Client: The target is the chemoreceptor glutamine deamidase CheD from Bacillaceae: MKTLIVGISDLAVGKDETVLQTNGLGSCIGIILYDKTTKIGGLLHILLPQCTKENEENKAKYADTGIPLLLDTMNLLGANKSRLKAAIYGGADMFQNLSRSSLLSIGSRNIAITKKILNENNIPIINSNVGGHKGRTIIFDCNTGKVNIKTLGESVTNFTF

The starting binder is this nanobody: QVQLQESGGGLVQAGGSLRLSCAKSGRLDFIKTMGWFRQAPGKEREFVAAINLSSGITNYADSVKGRFTILRDKGMNTAYLQMNSLEPEDTAVYYCAASPSRSIGPEGFVFWGQGTQVTVSS

Predicted structure:
């Protein structure tokens, strides 16, 4: 068993006895895509909702460029798009002192765009733990399909694909 | 499809040098990191070196530091492993590997070549 740590604005794909982990999800979104049949999983840690730069080299930084990138990578490894299910986590509002609206927060925008893009690709979101004001860590086991969600100051919860 | 093809392996005497090449085929703009691994008979595959294709930042196994250099071309289609001061213990099948992750650690490589034999005679 090996654990792949996915940093901010990065992604990893694994299969079988691979664990994918990402730490420190504040306003960022952790996106898991999983093909249960092949046990191919992907974890994407986006920072921002939409790419506005022509020259952006890091497509994993944004939901609108990063989700297609993860899909393409998983397809090249043998995952089937029609079998993919999603789970999403994060999108907290870490700066809510005198905030004008949750719709204007980076976390809220990340949540909305992530859901939109997954829906446009016909990928059902079968678990989500988004919003709030606390950071999260996600640990995903490709072999079992089990996600452990560690929210700061709370008991660990889990979900299995 | 992603295919990695190694070349440059062969027989060399101890103290000698070899340069391995790894060509990736297709349009692979999502590949962020390339690396080299090796496997000697009866041993587990081990990490040798990795390079982030954009930044040029490298990582090396301790056993090869100062002797091996991982390089990339400007077109980002080819990675190289320059191996100097070769020792019989460097004898192995060498594998090129690629990753969509920006990490240069030994985990996360998902695309693999078929390998090329390097044999270092005493």
């Amino acid at each position: 068993m090996k654990t792949l740590i996915v940093g901010i604005s990065d992604l990893a794909v694994g299969k079988d006895e691979t664990v994918l982990q990402t730490n420190g999800l504040g306003s960022c979104i952790g996106i898991i895509l999983y093909d249960k049949t092949t046990k191919i999983g992907g974890l994407l840690h986006i920072l921002l909702p939409q790419c506005t730069k022509e020259n952006e080299e890091n497509k994993a930084k944004y939901a609108d460029t990063g989700i297609p990138l993860l899909l393409d990578t998983m397809n090249l490894l043998g995952a089937n798009k029609s079998r993919l299910k999603a789970a999403i986590y994060g999108g907290a509002d870490m700066f809510q002192n005198l905030s004008r609206s949750s719709l204007l927060s980076i976390g809220s925008r990340n949540i909305a765009i992530t859901k939109k893009i997954l829906n446009e690709n016909n990928i059902p979101i079968i678990n989500s733990n988004v919003g709030g004001h606390k950071g999260r860590t996600i640990i995903f086991d490709c072999n079992t399909g089990k996600v452990n969600i560690k929210t700061l100051g709370e008991s660990v919860t889990n979900f299995t694909f | 499809q992603v295919q990695l093809q190694e070349s440059g392996g062969g027989l060399v005497q101890a103290g000698g040098s070899l340069r391995l090449s790894c060509a990736k085929s297709g349009r692979l703009d999502f590949i962020k990191t390339m690396g080299w691994f090796r496997q000697a008979p009866g041993k587990e595959r081990e990490f040798v070196a990795a390079i982030n294709l954009s930044s040029g930042i490298t990582n090396y196994a301790d056993s090869v530091k100062g002797r091996f250099t991982i390089l990339r071309d400007k077109g980002m289609n080819t990675a190289y492993l320059q191996m100097n001061s070769l020792e019989p213990e460097d004898t192995a099948v060498y594998y090129c590997a690629a990753s969509p992750s920006r990490s240069i650690g030994p985990e996360g490589f998902v695309f693999w070549g078929q390998g090329t034999q390097v044999t270092v005679s005493s």

Consultant: Every structure and binding outcome here is computed, not measured in an experiment.

Client: With each chain numbered sequentially, without an antibody scheme, what does F30->K in the binder's CDR1 do?

Consultant: Predicted binding is greatly reduced. F30 rests against the target's helical residues L69 and L76, and with lysine there the nanobody cannot be placed reliably. The likely problem is a charge where two leucines favor a nonpolar partner. The starting design remains the parent, the one that further mutations build on.

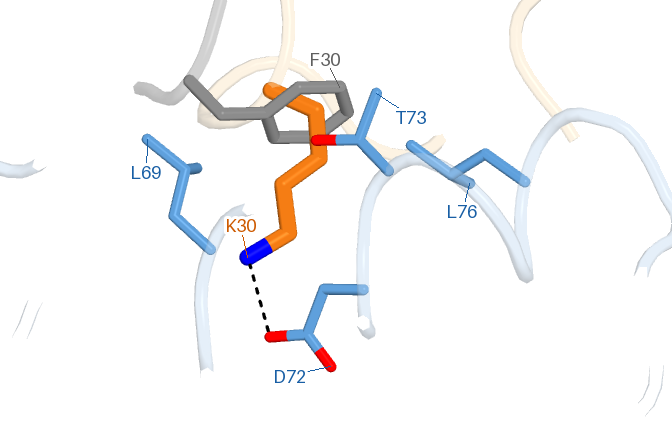
F30->K is shown near target L69, D72, T73 and L76, with the old side chain in gray, the new one in orange and target residues in blue. The close-ups each come from a single predicted structure, whose polar contacts are dashed; some don't hold up in repeat predictions, and the text doesn't count them.

Client: What about K32->Q, also in CDR1?

Consultant: This design ranks higher and becomes the parent. K32 forms a hydrogen bond to the backbone of target E57, whereas Q32 only grazes that residue. Glutamine keeps the position polar while removing its charge, but the contacts do not explain the gain.

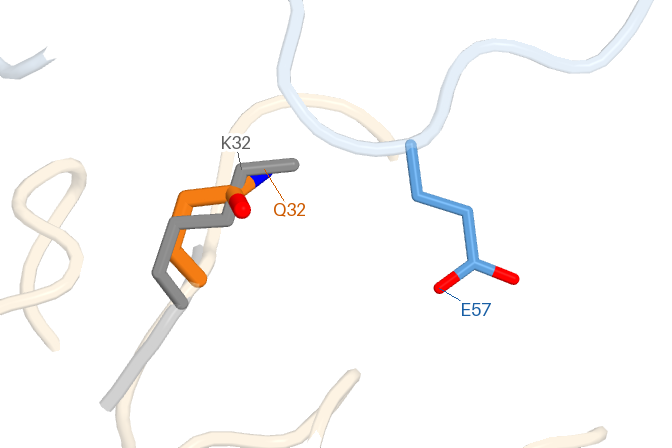
K32->Q is shown beside target E57.

Client: How does G108->I in CDR3 fare?

Consultant: It underperforms the parent in silico, so glycine stays. G108 lightly brushes target K2 and L4, while isoleucine finds no lasting contact, although binder E107 gains a backbone hydrogen bond to K2. A bulky, branched residue may restrict a loop shape that glycine allows.

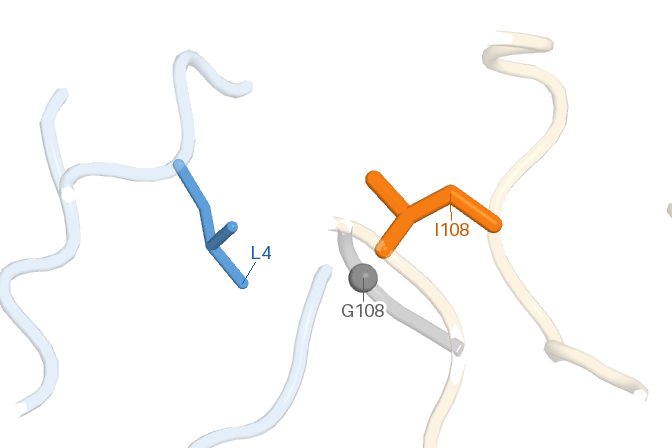
G108->I is shown with target L4.

Client: What happens with F30->L in CDR1?

Consultant: Predicted affinity is much higher. Leucine keeps the contacts that phenylalanine makes with target L69 and L76 and adds D72, and binder R27 now also lies against D72. A smaller hydrophobic side chain plausibly fits this helix more closely and lets the neighboring loop settle onto it. The parent now carries F30->L/K32->Q.

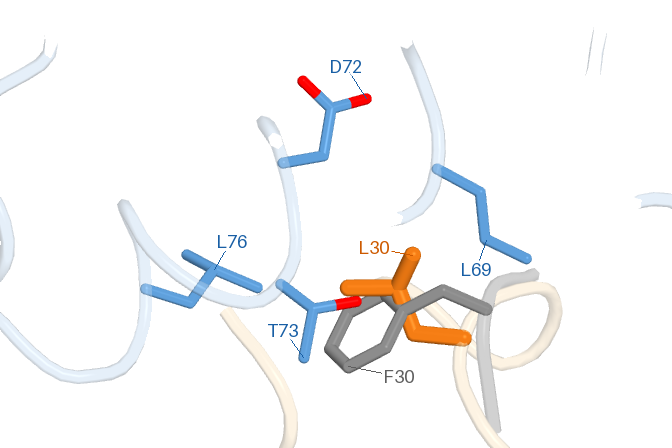
F30->L is shown with target L69, D72, T73 and L76.

Client: And R102->I in CDR3?

Consultant: Predicted binding is improved, and the mutation is carried forward. Arginine's hydrogen bonds to the backbone of target I8 and S9 disappear. Isoleucine keeps both the backbone hydrogen bond and the packing with target D10, and it also meets N58. Elsewhere, binder D29 gains a backbone hydrogen bond and a salt bridge with target K59, and S54 in CDR2 comes against target E57. The compact side chain may let the binder sit closer to the target's E57 to K59 stretch, outweighing the lost bonds.

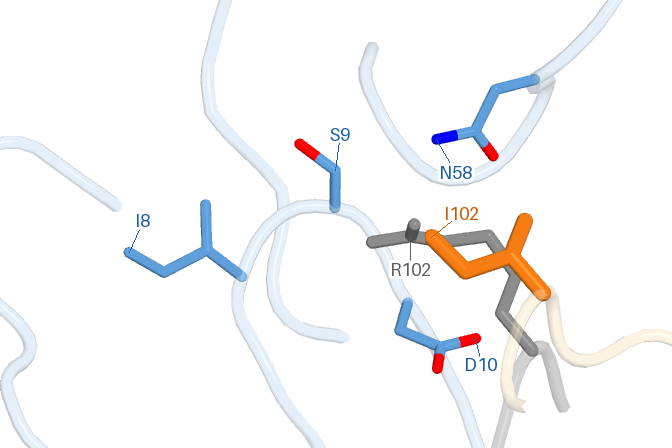
R102->I is shown with target I8, S9, D10 and N58.

Client: What does G105->R do in the same loop?

Consultant: Predicted binding is essentially unchanged, and the parent keeps glycine. Neither residue engages the target consistently. Binder E107 gains a backbone hydrogen bond to target K2, while binder D29 loses its own to K59. The added charge appears to have no partner.

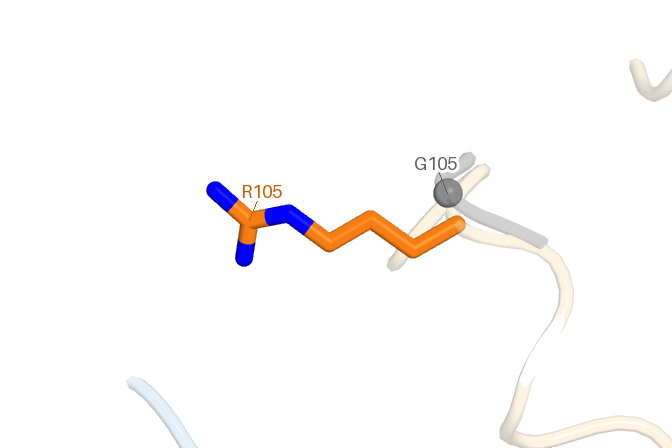
G105->R is shown with no target residue close enough to draw.

Client: How about T33->G in CDR1?

Consultant: The design ranks about level with the parent and is not kept. Position 33 has no stable target contact with either residue. Binder Q32 gains a hydrogen bond to the backbone of target K59, and binder S103 a backbone hydrogen bond to target D10, but the salt bridge from binder D29 to K59 goes. These shifts may offset one another.

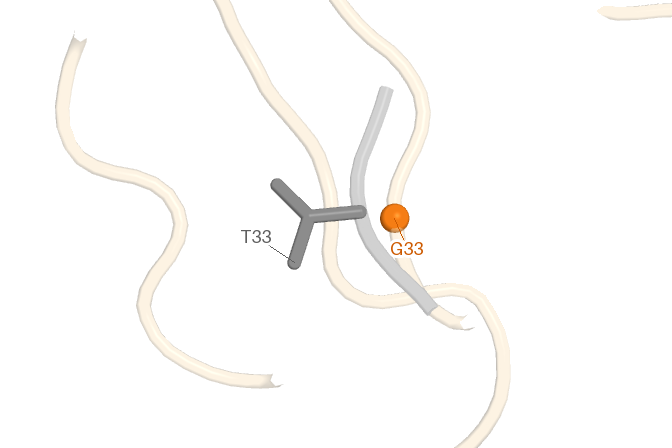
T33->G is shown with no target residue within drawing distance.

Client: What comes of E107->Q in CDR3?

Consultant: There is no appreciable change in predicted affinity, so E107 stays. Glutamate and glutamine both lean against L4 on a target strand. They have similar shapes, which suggests that this contact does not depend on the negative charge.

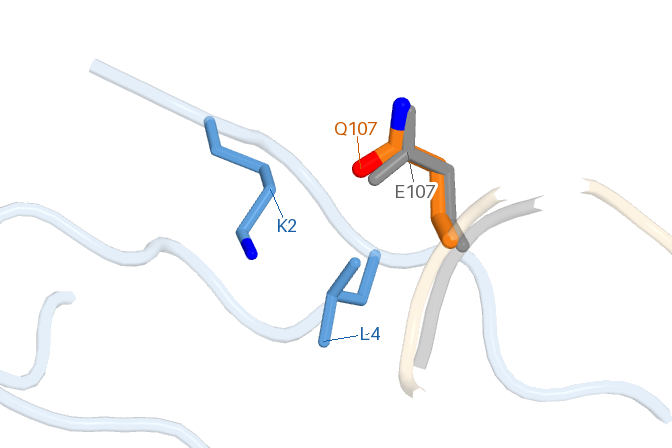
E107->Q is shown with target K2 and L4.

Client: And L30->A in CDR1?

Consultant: It ranks far lower, and leucine is retained. Where L30 sits firmly against target L69, D72 and L76, alanine only skims L69, T73 and L76. The losses spread to other binder residues: R27 loses its packing with target D72, D29 its backbone hydrogen bond to K59, and P100 its contact with L69. A methyl group seems too small to fill this site and support the surrounding interface.

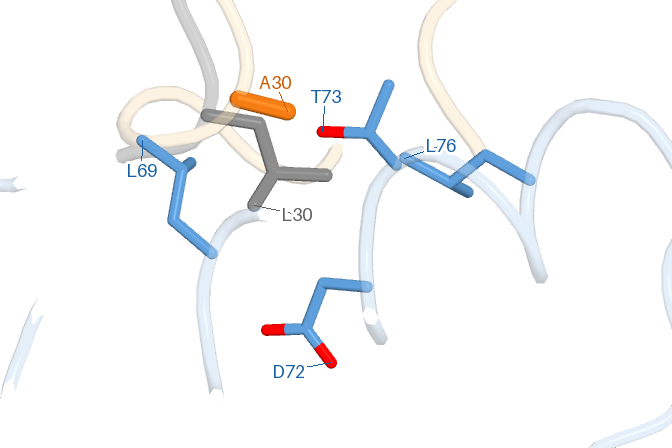
L30->A is shown with target L69, D72, T73 and L76.

Client: What is the result of P106->G in CDR3?

Consultant: This design outperforms the parent in silico and replaces it. Neither proline nor glycine holds a target contact here. Binder Q32 gains a hydrogen bond to the backbone of target K59, while binder D29 loses its salt bridge to K59 and E107 its packing against target L4. Removing the rigid proline ring may let CDR3 relax, though the contacts alone give no clear reason for the gain.

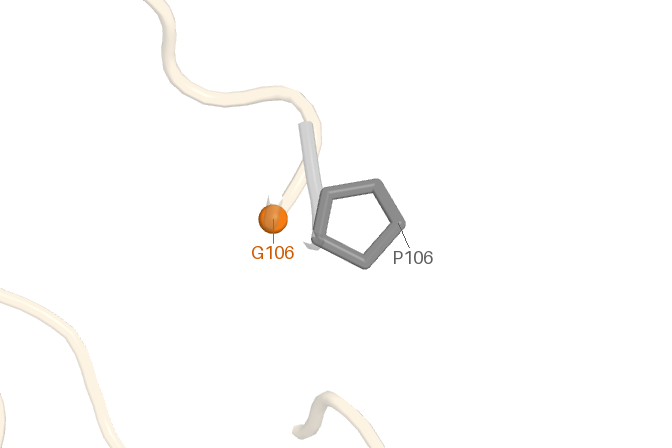
P106->G is shown with no target residue near enough to include.

Client: How does R27->Y in CDR1 compare?

Consultant: Predicted affinity is lower, so arginine stays. R27 lies along target D72 and L76 and forms a salt bridge with D72, whereas tyrosine keeps only the L76 contact. Binder Q32 also trades its hydrogen bonds with target N58 and the K59 backbone for one with the E57 backbone. A neutral ring can cover the leucine but cannot pair with the aspartate's charge, which probably contributes to the drop.

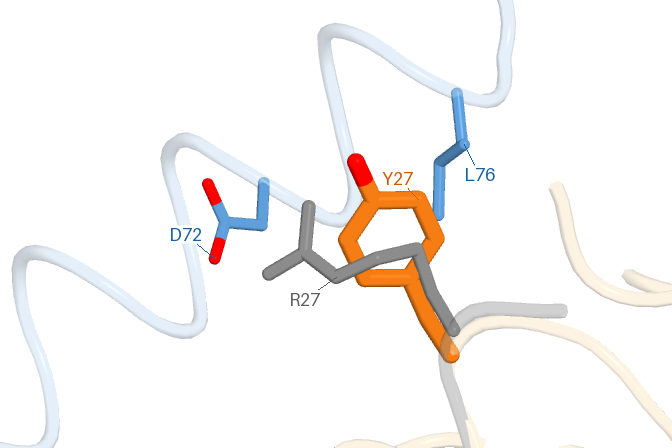
R27->Y is shown with target D72 and L76.

Client: What about P100->K in CDR3?

Consultant: Predicted binding is sharply reduced, and the parent stands. P100 nestles among target L11, L69 and T73, where a strand meets a helix. The lysine design yields no trustworthy arrangement of the complex, so its contacts cannot be read. A long, charged side chain probably suits this largely nonpolar spot poorly, and the loop may also miss proline's rigidity.

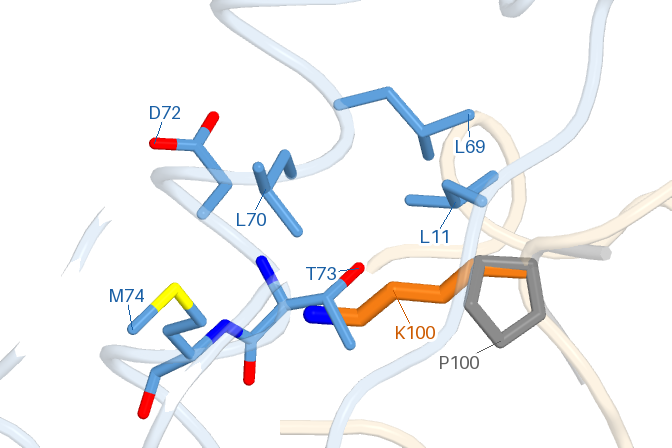
P100->K is laid onto the parent's pose, with target L11, L69, L70, D72, T73 and M74.

Client: What does I102->M in CDR3 give?

Consultant: The design ranks lower and is set aside. Methionine preserves the backbone hydrogen bond to target D10 and the contact with N58, but loses isoleucine's packing against D10. Binder Q32 also loses its hydrogen bonds to target N58 and K59, and binder P100 its contact with L69. The longer, more flexible chain may seat the loop less precisely.

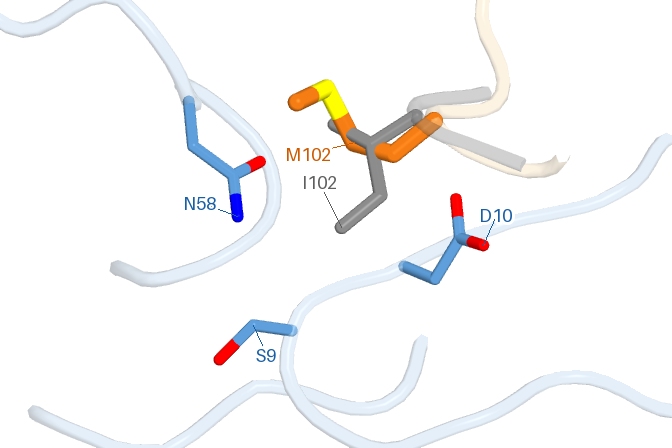
I102->M is shown with target S9, D10 and N58.

Client: And I102->V?

Consultant: Predicted affinity is about the same, and isoleucine remains. Valine reproduces its backbone hydrogen bond to target D10 and its packing against D10 and N58. Both residues branch close to the backbone, unlike arginine and methionine, so that compact shape seems to matter more than isoleucine's extra carbon.

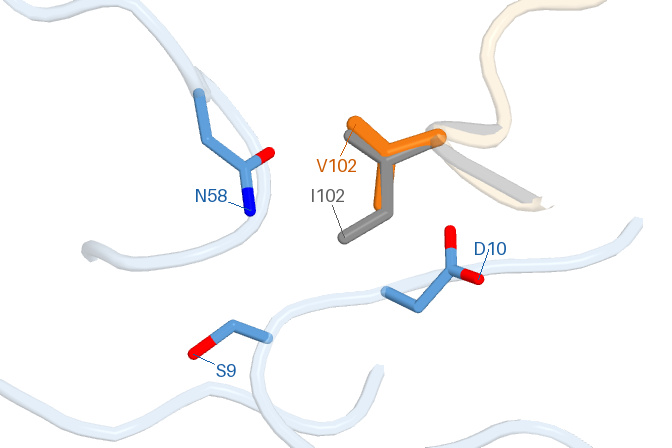
I102->V is shown with target S9, D10 and N58.

Client: How does L30->W in CDR1 fare?

Consultant: It underperforms the parent in silico by a wide margin and is dropped. Of leucine's contacts with target L69, D72 and L76, tryptophan keeps only L76. Binder V2 now reaches L76 too, but binder D29 ends up near target D72, bringing negative charges together. The large ring system probably does not fit and shifts the loop.

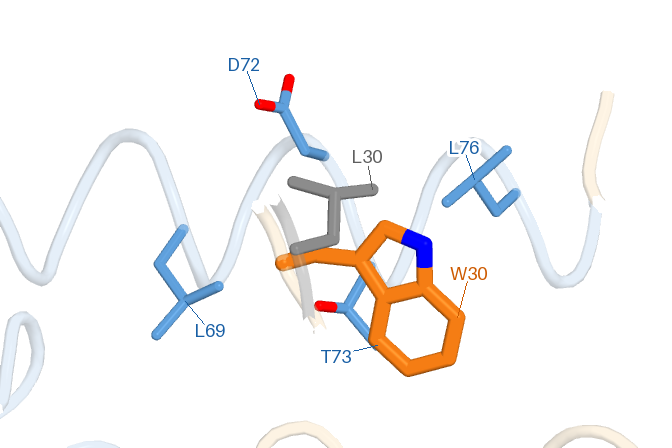
L30->W is shown with target L69, D72, T73 and L76.

Client: Which design is best overall?

Consultant: The one carrying F30->L/K32->Q/R102->I/P106->G ranks far higher than the start and has a confidently predicted interface. Its sequence is: QVQLQESGGGLVQAGGSLRLSCAKSGRLDLIQTMGWFRQAPGKEREFVAAINLSSGITNYADSVKGRFTILRDKGMNTAYLQMNSLEPEDTAVYYCAASPSISIGGEGFVFWGQGTQVTVSS

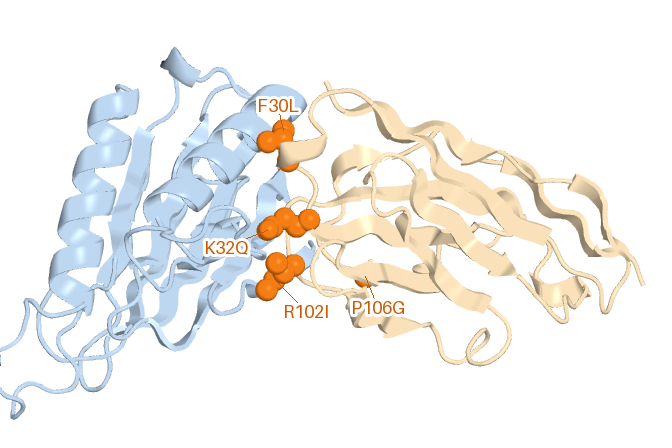
The whole final complex is shown with the target in pale blue, the binder in pale orange and the side chains that differ from the start as orange spheres.

Client: What does this target want from a binder?

Consultant: The predictions favor well-fitted nonpolar side chains against the target's helical face of L69, T73, L76 and L77. At binder position 30, leucine is the best residue tried, far ahead of smaller, aromatic or charged alternatives. Binder P100 links that face to target L11, and R27 supplies a positive partner for target D72. Binder V110 and F111 both cover L77, with F111 also reaching T73 and L76, though no mutation tests either.

On the polar side, the predictions favor isoleucine or valine at binder position 102, against target D10 and N58, and glutamine over lysine at 32, bonding to N58 and the K59 backbone. Binder D29, S54 and S101 add hydrogen bonds to target K59, E57 and D10, respectively. Glycine is preferred at binder positions 106 and 108, perhaps for loop freedom, while the mutations tried at 33, 105 and 107 make little difference.

For predicted binding, the main things to avoid are lysine at 30 or 100 and a side chain too small or too bulky at 30. Tyrosine at 27, arginine or methionine at 102 and isoleucine at 108 carry smaller but clear costs.